How does a binder grip a row of protein strands? The site on this target, an A-factor biosynthesis hotdog domain-containing protein from Streptomyces, mixes greasy side chains, positively charged arginines and polar backbone. A partner must cover the nonpolar parts without stranding groups that need hydrogen bonds.

Target sequence: MDPADLRHPFLFDHETDHVPGMALLEAARQAVALRSAGRLVRPLGGRMTASHFTEHAPPAVVESAAYGRTAVFRFRQGGVVTAGGVLRYQ

The binder is a nanobody, whose variable loops are CDR1, CDR2 and CDR3. Its starting sequence: QVQLVESGGGLVQAGGSLRLSCAASGSIFSILLAGWYRQAPGKQRELVATITDSGSTNYADSVKGRFTISRDNAKNTVYLQMNSLKPEDTAVYYCRHFVDTEYGLGDYWGQGTQVTVSS

Folding the sequences together gives this model.
């Protein structure tokens, strides 16, 4: 699935599809912004890797931490890390 | 699991140099992000340097031009070359890595190595 297609309104089928990579990246961006109290909002770039598809259920938990102007994140679902990566900021 | 072990700390006179090493052991696919932190007595732990898997680096202002972070991916080892050391650099130095493993991504800390810079 092309990440660009994720911005189209009709691409939100929930029950049979995995969570798309762009949705995970946006969740990671929001989690880092929240955890950094608004200091790290707009990344300049990043990288994501996945060992599993992230399913729509049960709810995935995003975990994040900052290394200065770089943040790391990972998604955990049922105790298993499914995806994660690095976001770079100015 | 993954273990990070720092070495290379010790006592050095001001103006001297030390090289710290952080060896990562365990089942590792790659180190996505590596960093060095330090903690002086009575102070909060602070970030000193980072290096990405592409080799991009970042440094705290207090160490720019004096410290260099580097990595050897074949050995899963990250280095901190510390030159022109000052008494203010005295601290316990910790490595911290974000690592891709067979069990997923993990964020690990080393146990620390003491650096003492005498005047």
């Amino acid at each position: 699935m092309d990440p660009a297609d994720l911005r189209h309104p009709f691409l939100f089928d929930h029950e049979t599809d995995h969570v798309p990579g762009m949705a995970l990246l946006e969740a990671a961006r929001q989690a880092v912004a929240l955890r950094s109290a608004g200091r790290l909002v707009r990344p300049l770039g990043g990288r994501m890797t996945a060992s599993h598809f992230t399913e729509h259920a049960p709810p995935a938990v995003v975990e994040s931490a900052a290394y200065g102007r770089t943040a790391v994140f990972r998604f955990r679902q049922g105790g298993v890390v499914t995806a994660g990566g690095v976001l770079r900021y100015q | 699991q993954v273990q990070l072990v720092e070495s290379g700390g010790g006592l050095v006179q001001a103006g001297g140099s030390l090289r710290l090493s952080c060896a990562a052991s365990g089942s590792i696919f790659s180190i996505l992000l590596a960093g060095w932190y330090r903690q002086a007595p009575g102070k909060q732990r602070e970030l000193v340097a980072t290096i990405t898997d592409s080799g991009s680096t970042n440094y705290a202002d207090s160490v720019k031009g004096r410290f260099t972070i580097s990595r050897d991916n074949a050995k899963n080892t990250v280095y901190l070359q510390m030159n022109s050391l000052k008494p203010e650099d005295t601290a316990v130095y910790y490595c911290r890595h974000f690592v891709d493993t067979e069990y997923g991504l993990g964020d690990y800390w080393g146990q620390g190595t003491q650096v003492t810079v005498s005047s």

All structures and binding outcomes here are computed, and none is measured in a laboratory. Numbering runs sequentially along each chain, not by an antibody scheme. Residues belong to the binder unless marked as the target's. Each variant is built on the current lead, the best design so far.

## Variant 1

Problem: L33 in CDR1 rests on target Y67, T70 and V72, while A34 makes no lasting contact. L105 in CDR3 lies against target T49 and G84. Do L33->V, A34->F and L105->Y reduce predicted binding?

Solution: Yes, they reduce it, and the starting design stays. The variant has no reliable modelled placement, so contacts cannot explain the loss.

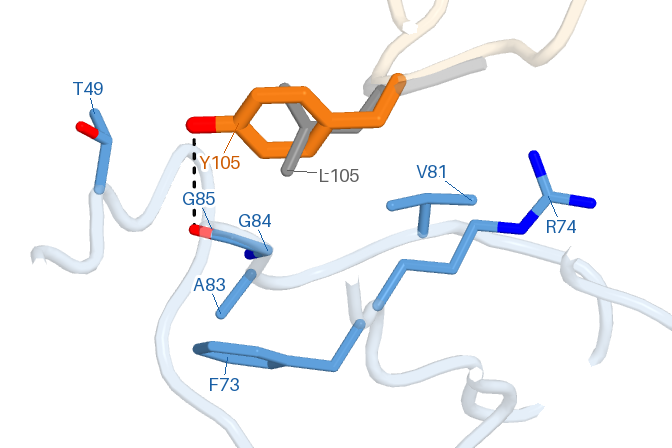
L105->Y near target T49, R74 and G84, with the old side chain gray, the new one orange and target residues blue. These views use one predicted model apiece and draw its polar contacts as dashes; the description keeps to bonds found in a majority of the models.

## Variant 2

Problem: F29 in CDR1 and N58 in CDR2 have no steady contacts, and L33 covers target Y67, T70 and V72. Assume F29->R, L33->V and N58->E are introduced. Is binding predicted to drop?

Solution: No, it is predicted to rise greatly, and this becomes the current lead. V33 keeps leucine's partners, and R29 stays free. E58 settles against target G68 and R69, hydrogen bonding to the R69 backbone. Framework Y37 gains a bond to target A66's backbone, and F98 now presses on target Y67. Glutamate's longer reach may help anchor this target loop, though no change is tested alone.

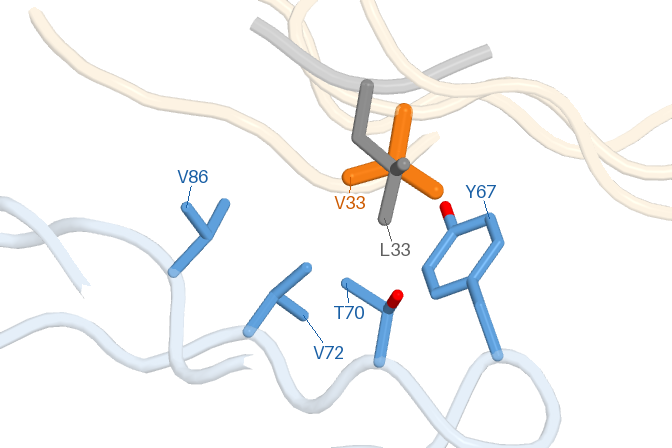
L33->V beside target Y67, T70 and V72.

## Variant 3

Problem: D53 in CDR2 forms a salt bridge with target R47. In CDR3, G106 grazes target R74 and D107 hydrogen bonds to target Y67. Claim: with D53->H, G106->W and D107->M, predicted binding is about equal to the current lead's. True or false?

Solution: False; it is predicted to be far weaker. W106 covers target R74 and V81, but H53 loses the salt bridge and M107 only packs against target Y67. H97 and F98 also lose their backbone bonds to that tyrosine. The added nonpolar contact probably cannot repay these polar losses.

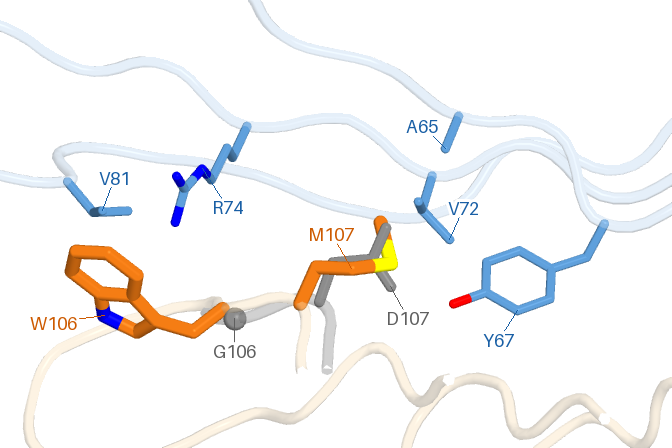
D107->M and G106->W near target Y67, R74 and V81.

## Variant 4

Problem: L32 in CDR1 brushes target R47 and V86, and D53 pairs with that arginine. F98 in CDR3 packs against target Y67 and V72, with a backbone bond to Y67. Is it correct that L32->I, D53->E and F98->Y outperform the current lead?

Solution: Incorrect; predicted binding falls sharply. I32 and E53 preserve the old contacts. Y98 stays on target V72 and bonds to target F73's backbone, but leaves Y67. Satisfying the added hydroxyl may pull the ring out of place.

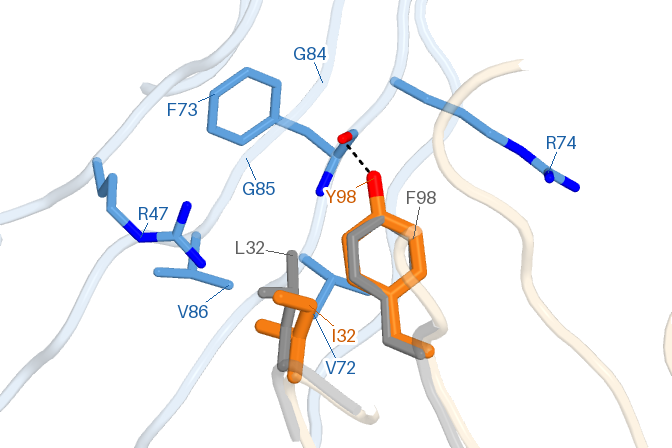
F98->Y and L32->I among target R47, V72, F73 and V86.

## Variant 5

Problem: A34 skims target Y67, and V99 in CDR3 has no regular partner. L105 rests on target G84 and bonds through its backbone to target R74. Do A34->F, V99->A and L105->Y reduce predicted binding?

Solution: No, they increase it, and all are carried forward. Y105 keeps the backbone bond, hydrogen bonds to target T49 and spreads over target R74, A83 and G84. F34 and A99 add no direct grip. L32 gains target G85, while V33 leaves target T70 and V72. A flat ring with a polar tip plausibly suits this patch of small residues. Yet A34->F and L105->Y also appear in variant 1, so their value apparently depends on the surrounding sequence.

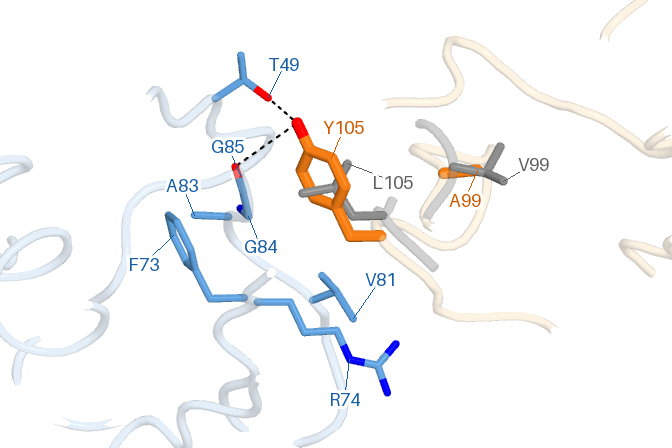
L105->Y and V99->A near target T49, R74, A83 and G84.

## Variant 6

Problem: L32 now sits on target G85 and V86, while D100 in CDR3 holds no steady contact. Assume L32->D and D100->E are introduced. Is binding predicted to drop?

Solution: No, it is predicted to rise, giving a new current lead. D32 has no stable partner, and E100 only grazes target T49 and S51. The notable gain is next door, where I31 now packs against target R47, M48 and T49. Aspartate may favor facing water, letting CDR1 present its isoleucine instead.

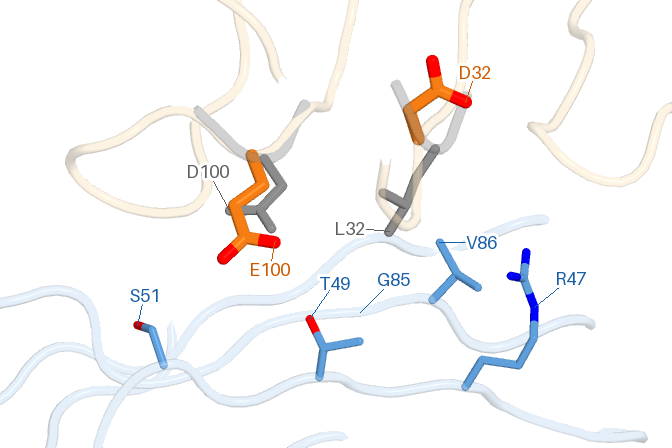
L32->D and D100->E near target R47, T49, S51 and V86.

## Variant 7

Problem: V33 touches target Y67. F98 bonds to it through the backbone and fits among target Y67, V72, F73 and G85. Claim: V33->P with F98->A leaves predicted binding about equal. True or false?

Solution: False; it is predicted to be much worse. P33 contacts target Y67 and T70, while A98 loses target F73 and G85. D32 forms salt bridges with target R47 and R88, but I31 leaves target R47, M48 and T49. Removing the ring likely leaves a gap, and proline may reshape CDR1.

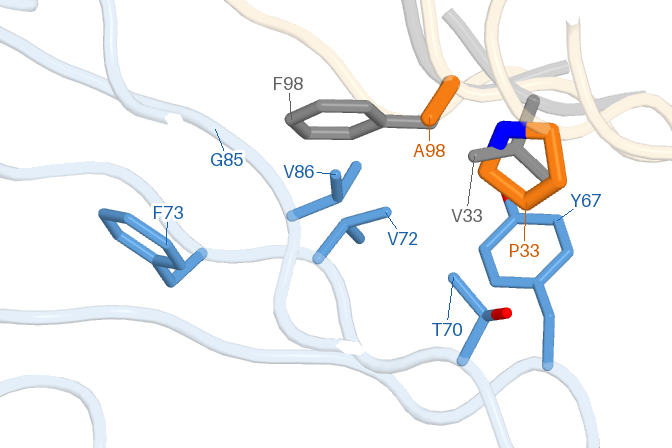
F98->A and V33->P beside target Y67, V72, F73 and G85.

## Variant 8

Problem: I31 nestles against target R47, M48, T49, G85 and V86. In CDR2, T52 skims target T70 and S54 skims target R47. Is it correct that I31->M, T52->W and S54->R outperform the current lead?

Solution: Incorrect; they are predicted to underperform by far, with no dependable pose. Methionine may fit less snugly than branched isoleucine, and the new arginine may repel target R47.

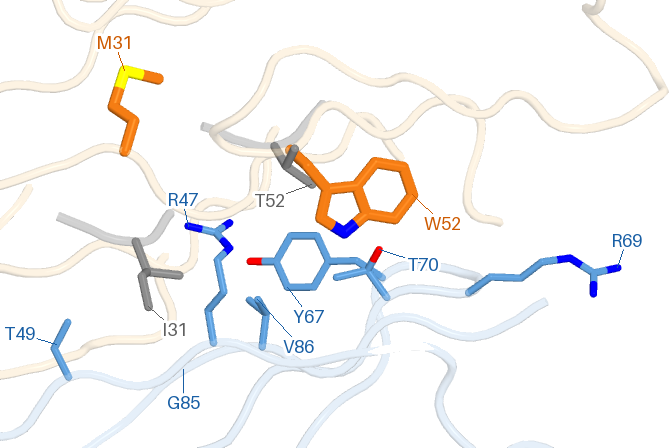
I31->M and T52->W, laid onto the earlier design's pose, near target R47, T49 and T70.

## Variant 9

Problem: E58 holds target G68 and R69, E102 in CDR3 lacks steady contacts, and Y105 engages target T49, R74, A83 and G84. Do E58->Y, E102->D and Y105->P reduce predicted binding?

Solution: Yes, greatly, and the variant's placement is uncertain. Proline has neither an aromatic ring nor a backbone NH, so it may disrupt the hold around target R74. Losing E58 could contribute too.

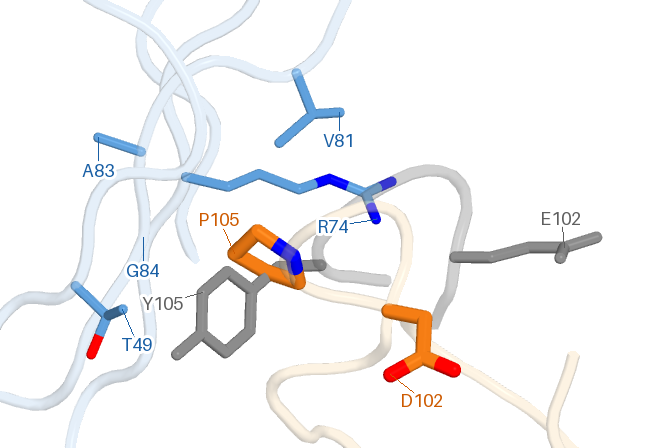
Y105->P and E102->D near target T49, R74 and G84.

## Variant 10

Problem: F34 lightly touches target Y67, and Y103 in CDR3 lightly touches target V81. Assume F34->I and Y103->H are introduced. Is binding predicted to drop?

Solution: Yes, it is predicted to drop. Both replacements keep those faint contacts. As in variant 7, D32 pairs with target R47 while I31 leaves target R47, M48 and T49. The effect seems indirect, perhaps through loop shape.

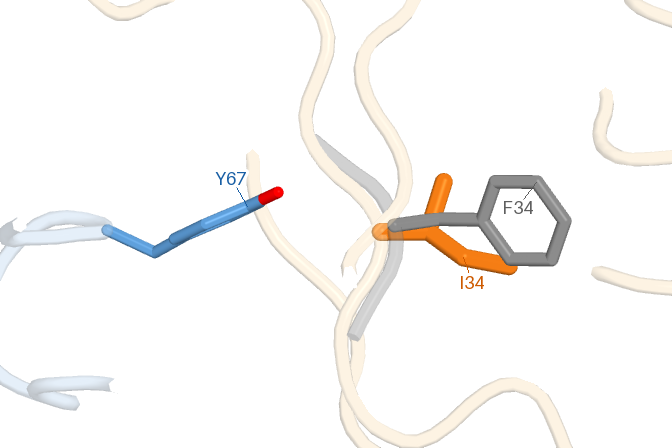
F34->I beside target Y67.

## Variant 11

Problem: R96 in CDR3 bonds to target A66's backbone and lies against target Y67. F98 covers target Y67 and V72, and Y105 bonds to target T49. Claim: R96->K, F98->T and Y105->W leave predicted binding about equal. True or false?

Solution: False; it is predicted to be far poorer, and no convincing pose emerges. Lysine keeps the charge without arginine's flat bonding group, threonine removes a ring, and tryptophan lacks the hydroxyl. Any could matter.

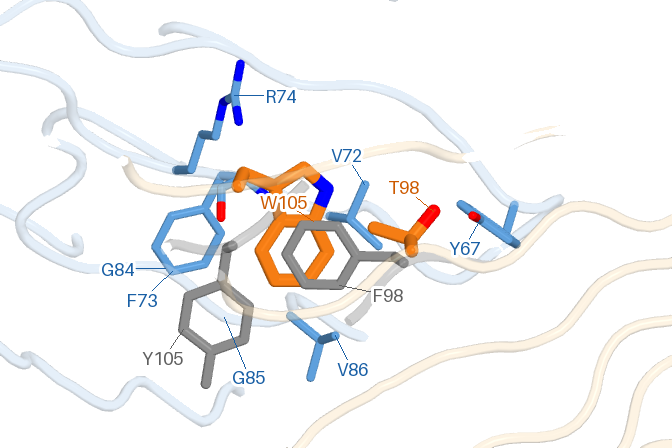
Y105->W and F98->T, laid onto the earlier design's pose, near target Y67, V72, R74 and G84.

## Variant 12

Problem: T52 grazes target T70, D53 pairs with target R47, and R96 holds target A66 and Y67. Is it correct that T52->R, D53->E and R96->G outperform the current lead?

Solution: Incorrect; predicted binding is much weaker, with no trustworthy placement. E53 keeps its salt bridge in variant 4, so suspicion falls more on deleting R96's side chain or adding positive charge to an arginine-rich site.

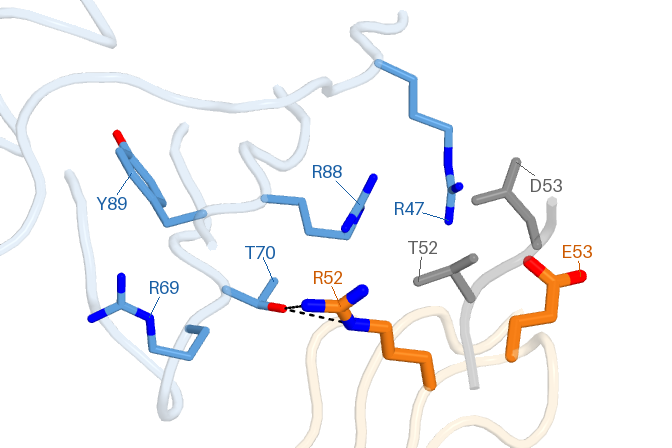
T52->R and D53->E near target R47, R69 and T70.

## Variant 13

Problem: S54 brushes target R47, R96 bonds to target A66, and Y105 bonds to target T49 and R74. Do S54->L, R96->W and Y105->H reduce predicted binding?

Solution: Yes, they reduce it. L54, W96 and H105 pack against target R47, Y67 and G84, respectively, but the hydrogen bonds at 96 and 105 disappear. So do those from Y37, H97 and F98 to target A66 and Y67. E100 gains a bond to target T49, and D107 a salt bridge with target R74. These apparently cannot replace the lost network.

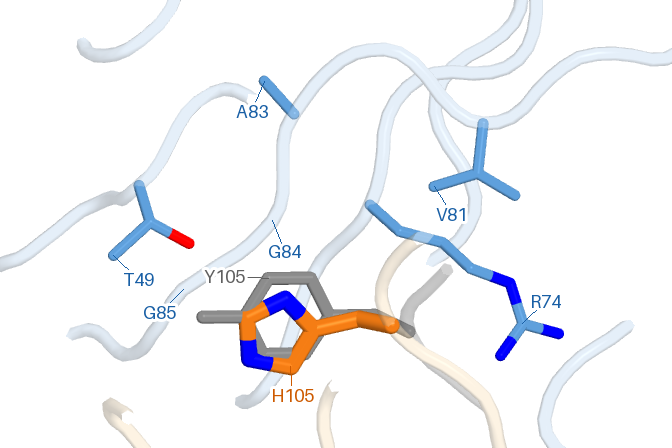
Y105->H near target T49, R74 and G84.

## Variant 14

Problem: S54 and Y103 only skim target R47 and V81, respectively, while R96 engages target A66 and Y67. Assume S54->A, R96->G and Y103->A are introduced. Is binding predicted to drop?

Solution: Yes, it is predicted to drop steeply, leaving no reliable pose. R96->G, shared with variant 12, removes the most substantial contacts and is the likeliest cause, though it is not isolated.

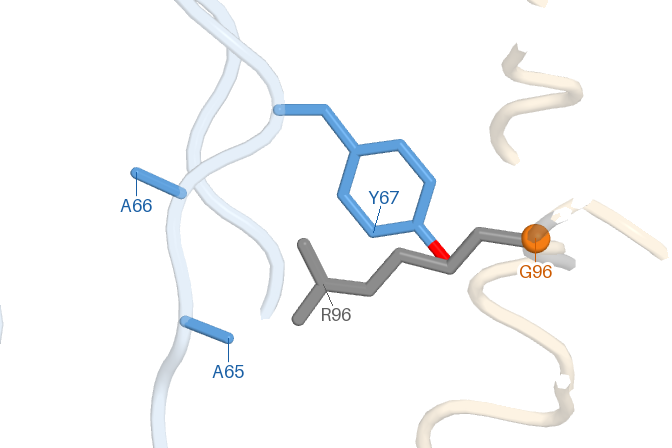
R96->G, laid onto the earlier design's pose, beside target A65, A66 and Y67.

## Variant 15

Problem: D53 pairs with target R47, and G104 in CDR3 just reaches target V81. Claim: D53->K with G104->I leaves predicted binding about equal. True or false?

Solution: False; it is predicted to be far worse, and the pose is unresolved. Lysine probably turns attraction to target R47 into repulsion, while isoleucine may hinder a bend that glycine allows.

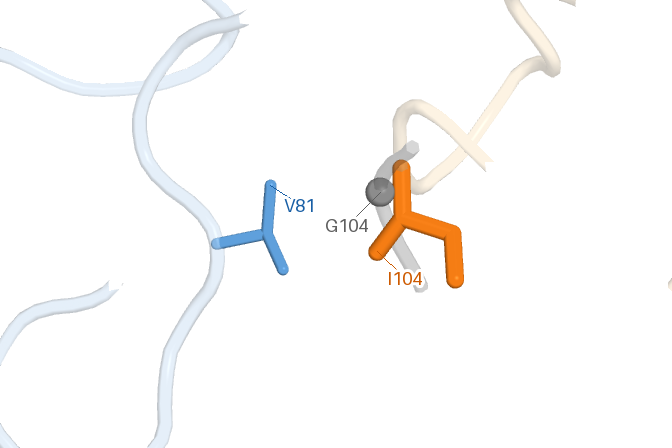
G104->I beside target V81.

## Variant 16

Problem: S30 and G35 in CDR1 make glancing contact with target T49 and Y67, respectively, as Y103 does with target V81. Is it correct that S30->K, G35->Y and Y103->E outperform the current lead?

Solution: Incorrect; they are predicted to underperform badly, without a credible pose. Such faint contacts explain little, though tyrosine may not fit in glycine's space.

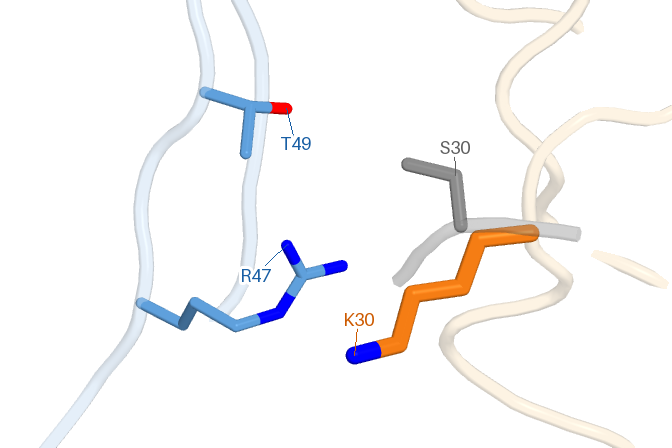
S30->K near target R47 and T49.

## Variant 17

Problem: E58 bonds to target R69's backbone, R96 to target A66's backbone, and Y105 to target T49 and R74. Do E58->Q, R96->Y and Y105->L reduce predicted binding?

Solution: Yes, severely, and the placement is again doubtful. Leucine at 105 is tolerated in earlier leads, so losing arginine at 96 or the charge at 58 may matter more.

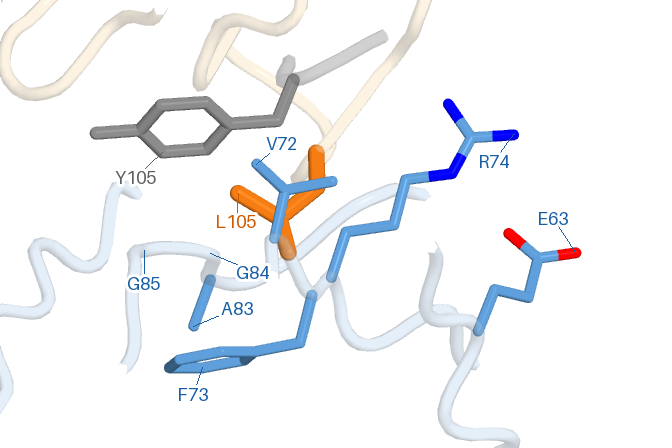
Y105->L, laid onto the earlier design's pose, near target R74, A83 and G84.

## What the target wants

The best design overall is variant 6, predicted to bind far better than the start, with a confidently modelled interface. It carries F29->R, L32->D, L33->V, A34->F, N58->E, V99->A, D100->E and L105->Y.

Final sequence: QVQLVESGGGLVQAGGSLRLSCAASGSIRSIDVFGWYRQAPGKQRELVATITDSGSTEYADSVKGRFTISRDNAKNTVYLQMNSLKPEDTAVYYCRHFAETEYGYGDYWGQGTQVTVSS

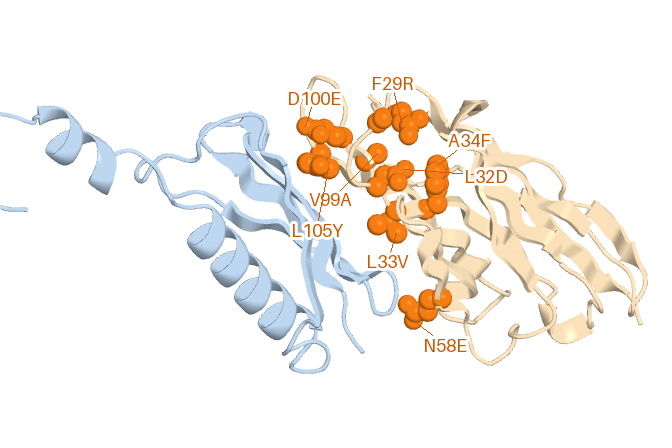
The final complex, with the target pale blue, the binder pale orange and side chains that differ from the start as orange spheres.

The predictions favor a binder centered on target Y67. V33 and T50 pack against it, H97 and F98 bond to it through their backbones, and D107 adds a hydrogen bond. Arginine at 96 and tyrosine at 37 secure the adjacent target A66 backbone.

Around this center, they favor phenylalanine at 98 over target V72, branched isoleucine at 31 against target R47 to T49, and tyrosine at 105 bridging target T49 and R74. Acidic side chains suit the arginines: aspartate at 53 for target R47, and glutamate at 58 by target R69.

The predictions disfavor trading hydrogen bonds for bulk, replacing R96 or F98, adding positive charge near target R47, enlarging loop glycines and dislodging I31, even for a new salt bridge. Because every variant combines changes, these preferences are inferences, and each may depend on the rest of the sequence.